Designing a minibinder against Kribbella YbaB

The target was the DNA-binding protein YbaB from Kribbella, or possibly one domain of it. Its site was largely helical, with hydrophobic side chains bordered by charged ones, and included a loop rich in proline and acidic residues.

Target sequence: MRNPGTAGTGRLADIEKLEREIRQAQQAIDETTGTAESAANLIQATVTGRGRLTKLVLDERVYDELAPEALAEEIVRAVDAARERAEQSALDTWAAALPTAPVPDGNDPEFGPLLAEMRRMRAAGDAGQRR

Starting minibinder, 86 residues: SMEEVAKVLDAYLEKHRDKIVDDLKNEFGVDVSSPEKWEELKNMVIEELKKEGIDFDVSEFGPPFLSVLIGTIAGYLIYEVIQQLN

Predicted structure:
């Protein structure tokens, strides 16, 4: 009774669950958007959490109100602001969907998941052993 | 394919070798700093990947998501492998 398997059992199921969770986070980020306006609301841009511009709305008065160079600058301004909002929403979505342990040194998003998982498994093993 | 997952995992382990070696030594009490021990650990991790049957389409994931998936899998497999050494 002292070693009924906490190890090995359901490992493929655990990886498949992780794949599903990551796909769900990816999909949620794809659905996240940021919207911003410029030129006194004559210009509105919408950008996704992955940084893709999906909507650009120009008020019909835009050509009467702005010279071509000014129009281009205001479009870039709206898109940049929308991108910043979408990026923040994507970061928040990622953090909520993929909980992480505190990163010990610096925020290395590529390496952090490895250390977080090792710590998570150690903590789970310690809890099981105390019982 | 499992071969593609293994290639991505191998590349990930080599890219982060120094951090892995440091964390294993400092936090988990396992010293794999010598080239021979590092290669043994990496081979054990790849064999555990195959034993577990971990196989998915790496192309379904954009790079930042693939890094999270592969990093988590790497941490999972490394922890399992070091339990076999202790």
């Amino acid at each position: 009774m002292r070693n009924p398997g906490t190890a090995g059992t359901g490992r493929l199921a655990d990886i498949e669950k992780l794949e599903r969770e990551i796909r769900q986070a990816q999909q949620a980020i794809d659905e996240t958007t940021g919207t911003a306006e410029s030129a006194a609301n004559l210009i509105q841009a919408t950008v996704t959490g992955r940084g893709r511009l999906t909507k650009l709305v120009l008020d019909e008065r835009v050509y009467d109100e702005l010279a071509p160079e000014a129009l281009a600058e205001e479009i870039v301004r709206a898109v940049d602001a929308a991108r910043e909002r979408a990026e923040q929403s994507a970061l928040d979505t990622w953090a909520a969907a993929l909980p992480t342990a505190p990163v010990p040194d610096g925020n290395d998003p590529e390496f952090g998941p490895l250390l977080a998982e090792m710590r998570r498994m150690r903590a789970a093993g310690d809890a099981g052993q105390r019982r | 394919s499992m071969e593609e997952v293994a290639k991505v995992l191998d590349a990930y382990l080599e890219k982060h070798r120094d951090k892995i070696v440091d964390d294993l030594k400092n936090e988990f009490g396992v010293d794999v700093s010598s080239p021979e021990k590092w290669e043994e650990l990496k081979n054990m991790v790849i064999e555990e990947l195959k034993k577990e049957g971990i196989d998915f389409d790496v192309s379904e994931f954009g790079p930042p998501f693939l890094s999270v998936l592969i990093g988590t899998i790497a941490g999972y497999l490394i922890y399992e492998v070091i339990q076999q050494l202790n």

Initially, the binder's first helix lay along the target's Phe111, Leu114 and Met118, while its third helix reached from the target's Ile29 and Trp94 to Met121. Every structure and outcome described here was predicted by computation, and none was measured. Each mutant added substitutions to the running best, which at first was the starting binder.

Y12F/G75A/Y79F weakened the modelled interaction. The binder's Tyr12 had hydrogen-bonded to the backbone of target Glu110, and its Tyr79 had rested against target Met121 and Arg122. Losing hydroxyls, or adding a methyl where binder Gly75 skimmed the target, may have hurt, but no reliable pose emerged to tell.

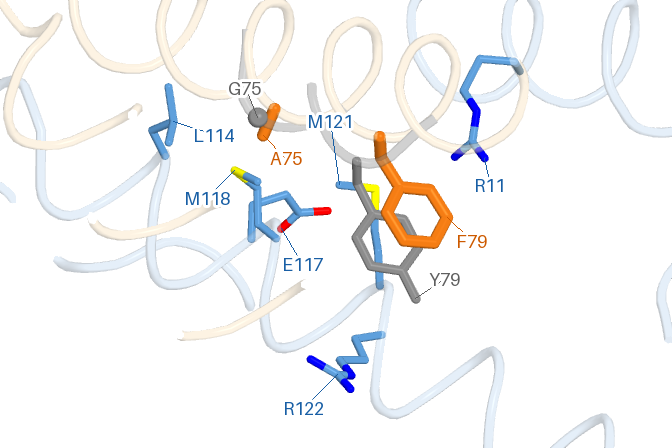
G75A and Y79F near target Met118, Met121 and Arg122, with old side chains gray, new ones orange and target residues blue. Each close-up shows one of several predicted models, with close polar atoms joined by dashes; the discussion ignores those that don't recur across predictions.

With G71A/Y79L/E80D, the modelled interaction also got weaker. The mutant enlarged a glycine beside target Pro113 and Leu114 and shortened two side chains that had touched target Met121. It could not be placed with confidence, so the cause remained open.

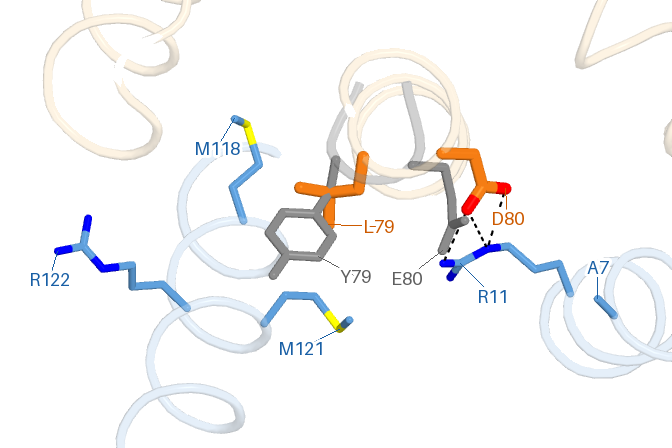
Y79L and E80D beside target Arg11, Met121 and Arg122.

E60D/G71A/E80K left the modelled interaction about the same and was not kept. Binder Asp60 preserved the salt bridge to target Arg23, as a similar acid might. Binder Ala71 gained contact with target Pro113 while binder Val68 lost it, and the new lysine only brushed target Met121.

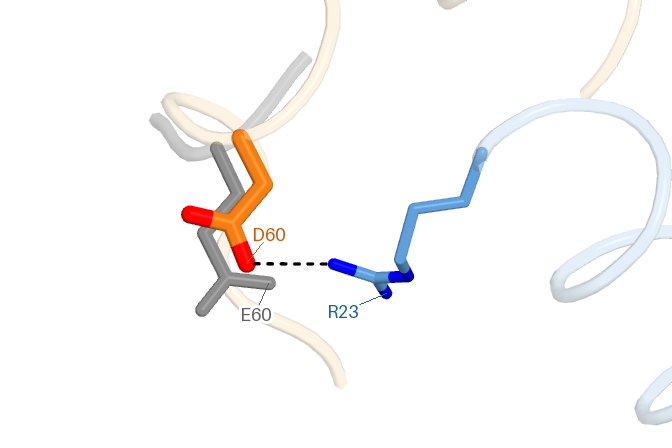
E60D beside target Arg23.

W38Y/Y76Q/E80K likewise made little difference to the modelled interaction and was set aside. Binder Gln76 traded tyrosine's packing on target Arg11 and Ile15 for a hydrogen bond to target Glu117. The new lysine touched target Arg11 despite their like charges, and position 38 had no lasting target contact either way.

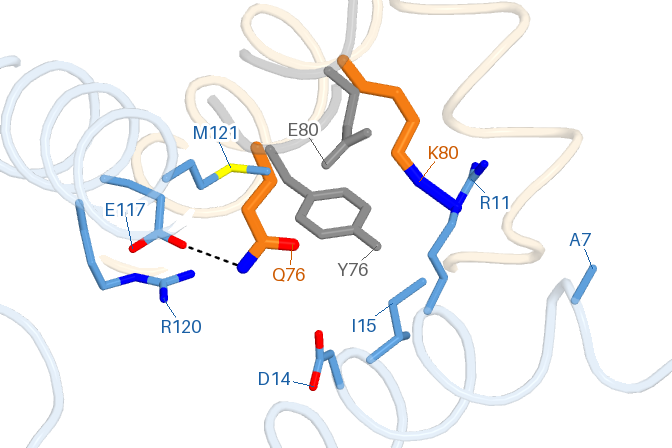
Y76Q and E80K among target Arg11, Ile15, Glu117 and Met121.

H16N/P64K/E80L made the modelled interaction far stronger and became the running best. Where proline had made no steady contact, binder Lys64 lay against target Leu91, with a backbone hydrogen bond to target Glu87 and another hydrogen bond to target Gln88. Binder Leu80 offered a nonpolar surface to target Met121 and Arg11, and binder Asn16 kept contact with target Phe111.

The pose shifted too: binder Glu60 now paired with target Arg50, and binder Phe65 settled among target Ala25, Ile29, Ala90, Leu91 and Trp94. This new seating plausibly explained the gain, though no single substitution could be credited.

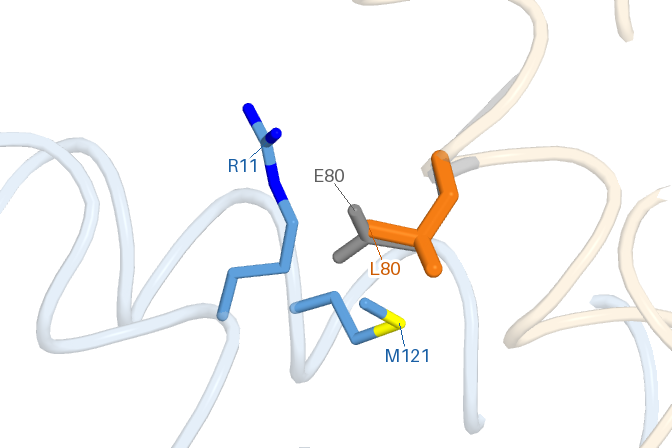
E80L near target Arg11 and Met121, with the old binder laid onto the new pose.

After E60F/K64I/Y76H, the modelled interaction was far weaker. Binder Phe60 could not form the salt bridge to target Arg50, and binder Ile64 lost the hydrogen bond to target Gln88. New hydrogen bonds from the histidine to target Asp14 and Glu117 apparently did not compensate.

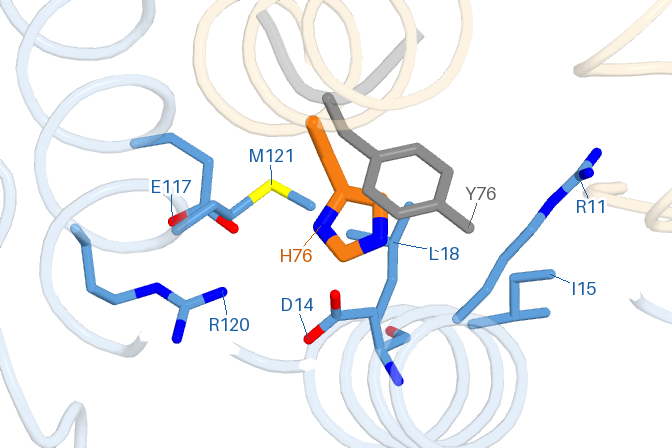
Y76H among target Asp14, Leu18, Glu117 and Met121.

F61Y/F65Q/Q84E sharply weakened the modelled interaction. Of phenylalanine's broad packing, binder Gln65 retained only target Trp94, suggesting that a polar amide suited this hydrophobic patch poorly. Binder Tyr61 moved from target Ala25, Gln26 and Ile29 to Ile22, and binder Lys64 lost its hydrogen bonds. The new glutamate found no steady partner.

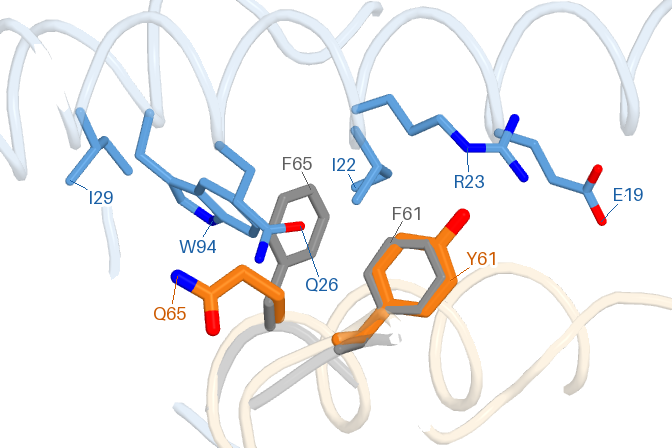
F65Q and F61Y near target Ile22, Ile29 and Trp94, with the old binder laid onto the new pose.

K64P/Y76R/Y79L gave a weaker modelled interaction. Proline at binder position 64 gave up the hydrogen bonds to target Glu87 and Gln88, and binder Leu79 no longer reached target Arg122. Binder Arg76 formed salt bridges with target Glu21 and Glu117, but also approached the positive charges of target Lys17 and Arg120.

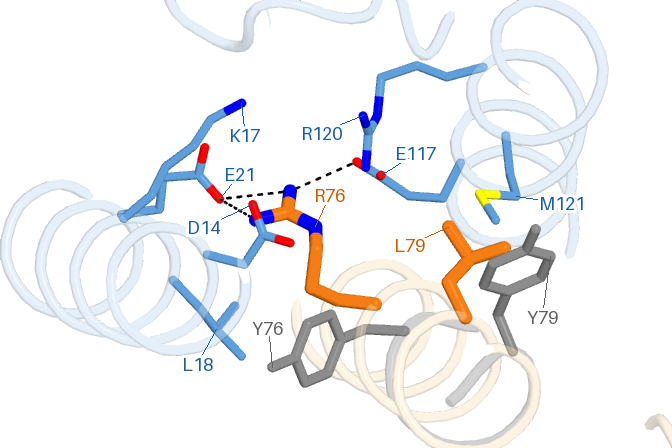
Y76R and Y79L near target Lys17, Glu21, Glu117 and Met121.

With Y12R/T72L/Y76R, the modelled interaction grew stronger, and this mutant became the running best. Binder Arg76 again bridged target Glu21 and Glu117, a pair of acids that tyrosine could not neutralize. The larger, nonpolar Leu72 of the binder reached target Trp94, while its Arg12 kept the hydrogen bond to the backbone of target Glu110. Y76R had now appeared in both a loss and a gain, so the accompanying substitutions evidently mattered.

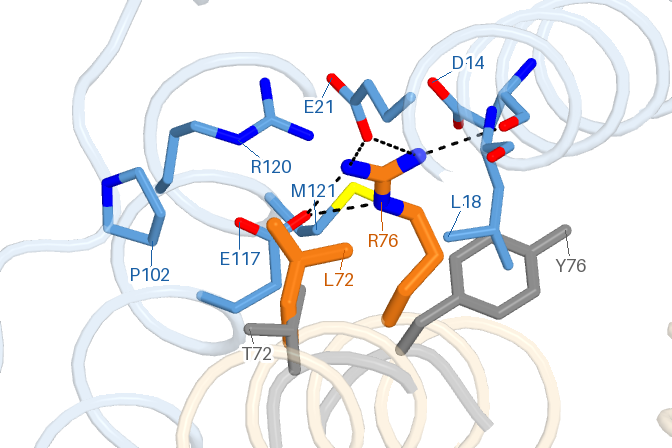
Y76R and T72L among target Leu18, Glu21, Pro102 and Glu117.

F61S/A74I/R76L left the modelled interaction much weaker. Binder Leu76 could not pair with the target's acids, and binder Ser61 only grazed target Ile29, where the ring had also covered target Ala25 and Gln26. Either loss could have mattered. Binder Ile74 touched target Leu114, as alanine had.

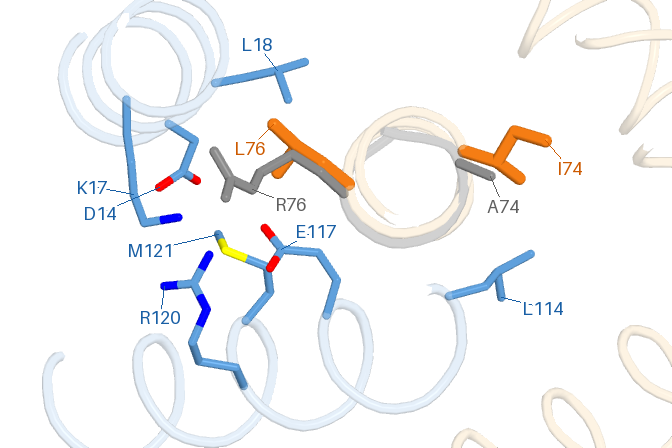
R76L and A74I near target Asp14, Leu18, Leu114 and Met121.

Under K64L/R76Y/L80E, the modelled interaction weakened greatly. Binder Leu64 lost the hydrogen bonds to target Glu87 and Gln88, and binder Tyr76 kept only contact with target Met121. A new salt bridge from binder Glu80 to target Arg11 seemed a poor exchange for those of the arginine.

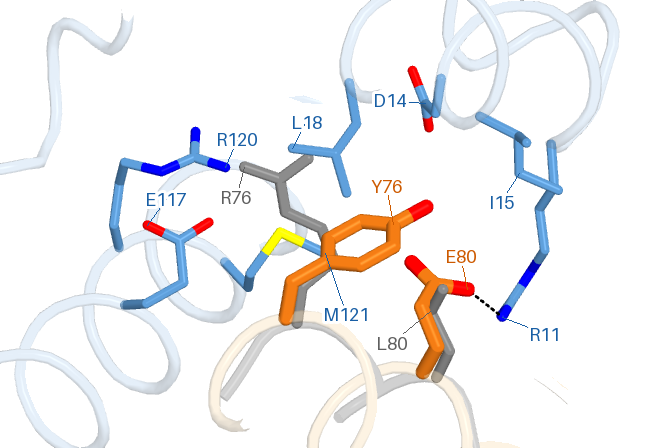
R76Y and L80E near target Arg11, Glu117 and Met121.

G62P/L72I/I78L produced a far weaker modelled interaction. The substituted residues' contacts did not explain it: binder positions 72 and 78 kept their partners, and the proline gained target Ile29 and Glu87. Proline may have constrained the loop, or isoleucine's branching disturbed the helix, since binder Ser67 lost its hydrogen bond to target Pro109.

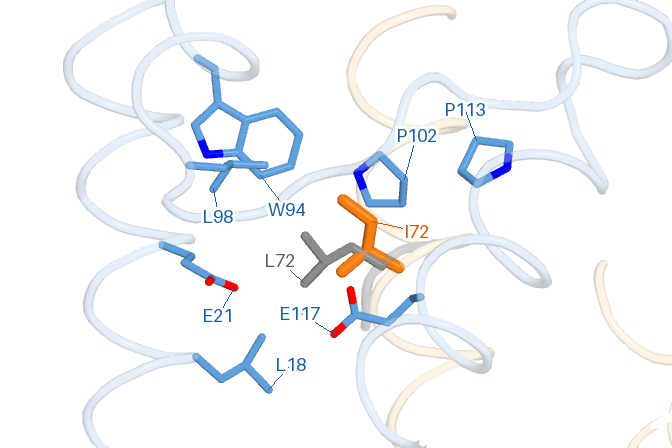
L72I among target Leu18, Trp94, Pro102 and Glu117.

L24E/K51R/P63F made the modelled interaction weaker. Binder Glu24 gained a salt bridge to target Arg122 and binder Phe63 reached target Glu110, but binder Phe28 lost target Met118. A charge may have unsettled that hydrophobic patch. Binder position 51 remained positive beside target Arg11.

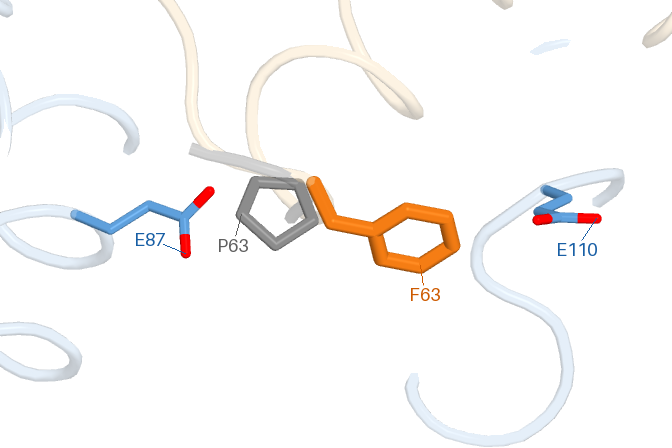
P63F with target Glu87 and Glu110.

For D23L/F61N/G71S, the modelled interaction came out much weaker. Binder Asn61 kept target Ile29 but lost Ala25 and Gln26, again suggesting a need for phenylalanine. Binder Ser71 added hydrogen bonds to the backbone of target Glu110 and Leu114, though possibly in a cramped space. Binder Leu23 kept aspartate's partners.

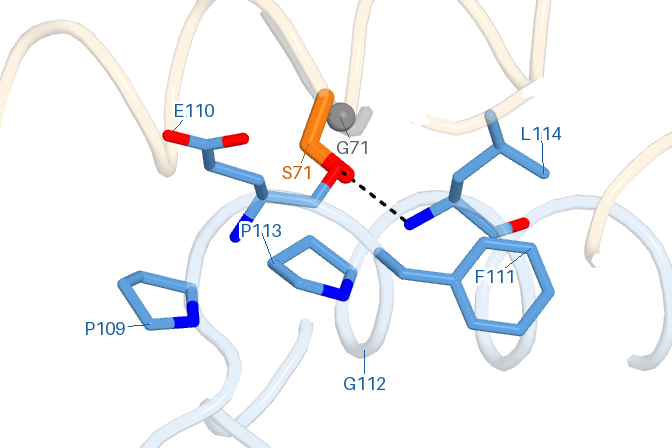
G71S beside target Glu110, Pro113 and Leu114.

F28W/G62F/R76F also weakened the modelled interaction greatly. Binder Phe76 packed widely but lacked the salt bridges to target Glu21 and Glu117, and binder Trp28 lost target Arg119. Binder Phe62 gained contacts around target Gly49 and Ala86, yet extra bulk seemed no substitute for matched charges.

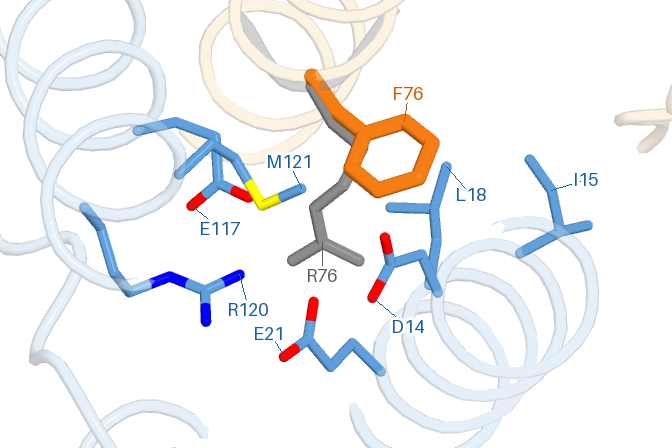
R76F among target Leu18, Glu21, Glu117 and Met121.

K64L/F65Y/Y79D yielded a far weaker modelled interaction, with no dependable pose to inspect. The substitutions removed the lysine that had bonded to target Gln88, added a hydroxyl to the ring beside target Leu91 and Trp94, and replaced the ring on target Met121 with a short acid. Any could have contributed.

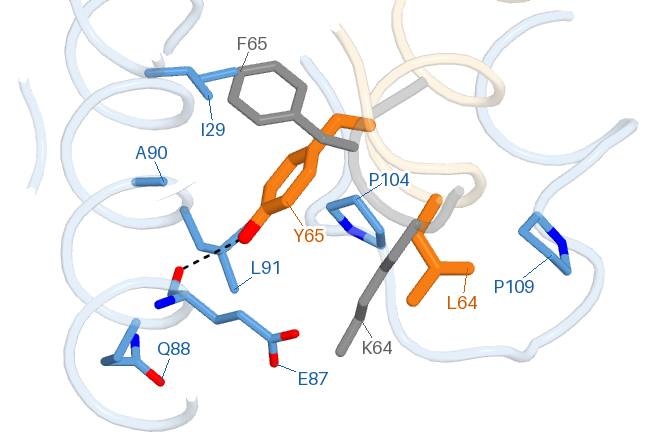
F65Y and K64L near target Ile29, Glu87, Gln88 and Leu91.

D23V/I78L/Q84E strengthened the modelled interaction and was carried forward as the running best. Binder Val23 met target Phe111 and Leu115 as aspartate had, probably a better match for nonpolar partners. Binder Glu84 formed a salt bridge with target Arg11, which glutamine had only brushed, and binder Leu78 stayed on target Leu114 and Met118. Both I78L and Q84E had appeared in losing mutants, so neither guaranteed a gain.

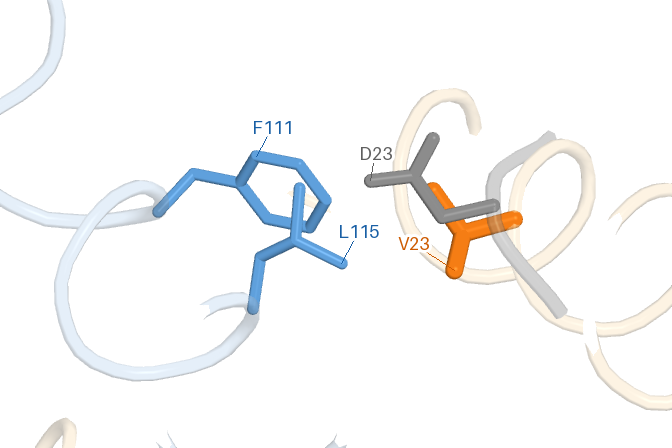
D23V against target Phe111 and Leu115.

With I73L/R76Q/L78I, the modelled interaction got weaker. Binder Gln76 hydrogen-bonded to target Glu117 but lost arginine's salt bridges, a plausible cause. Binder position 73 also switched from target Ile22 to Leu18, while position 78 kept its partners.

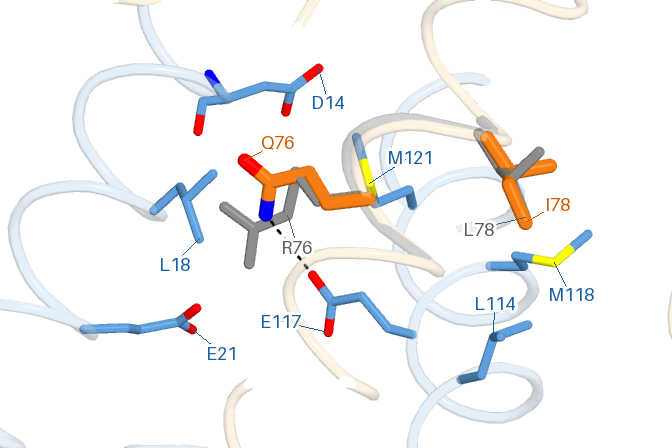
R76Q and L78I near target Glu21, Leu114, Glu117 and Met118.

I54S/E60N/G71A made the modelled interaction far weaker, and its pose was uncertain. Binder Asn60 lacked the charge that had paired with target Arg50, and binder Ser54 replaced a hydrophobic residue near target Leu18 and Ile22. G71A had once been tolerated, but before the pose shifted, so all three remained suspect.

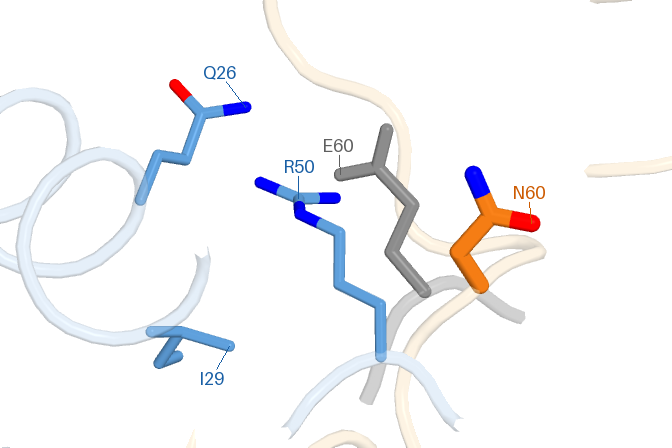
E60N near target Gln26, Ile29 and Arg50.

The overall best design combined H16N/P64K/E80L, Y12R/T72L/Y76R and D23V/I78L/Q84E. Its modelled interaction was far stronger than the starting binder's, and its interface was confidently predicted.

Final sequence: SMEEVAKVLDARLEKNRDKIVDVLKNEFGVDVSSPEKWEELKNMVIEELKKEGIDFDVSEFGPKFLSVLIGLIAGRLLYLVIQELN

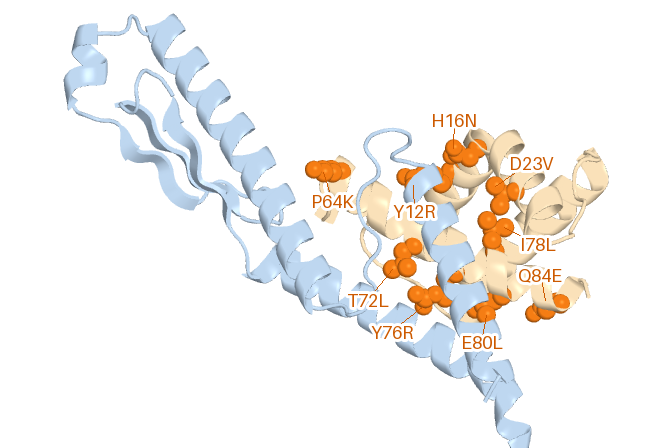
The final complex, with the target pale blue, the binder pale orange and side chains that differ from the start as orange spheres.

The predictions favored a hydrophobic binder face edged with matched charges. The binder's Phe61, Phe65 and Leu72 covered the surface around target Ile29 and Trp94. Its Val23, Phe28 and Leu78 followed the strip from target Phe111 to Met118, and its Tyr79 and Leu80 met target Met121. Around these, the favored binder residues were Lys64 for target Glu87 and Gln88, Arg76 for target Glu21 and Glu117, and acids at 60 and 84 for target Arg50 and Arg11, respectively.

Although the substitutions were only tested in groups, the predictions argued against replacing binder Lys64 or Arg76, making positions 61 or 65 more polar, removing the acid at 60, or giving up Gly62 or Tyr79 in the binder.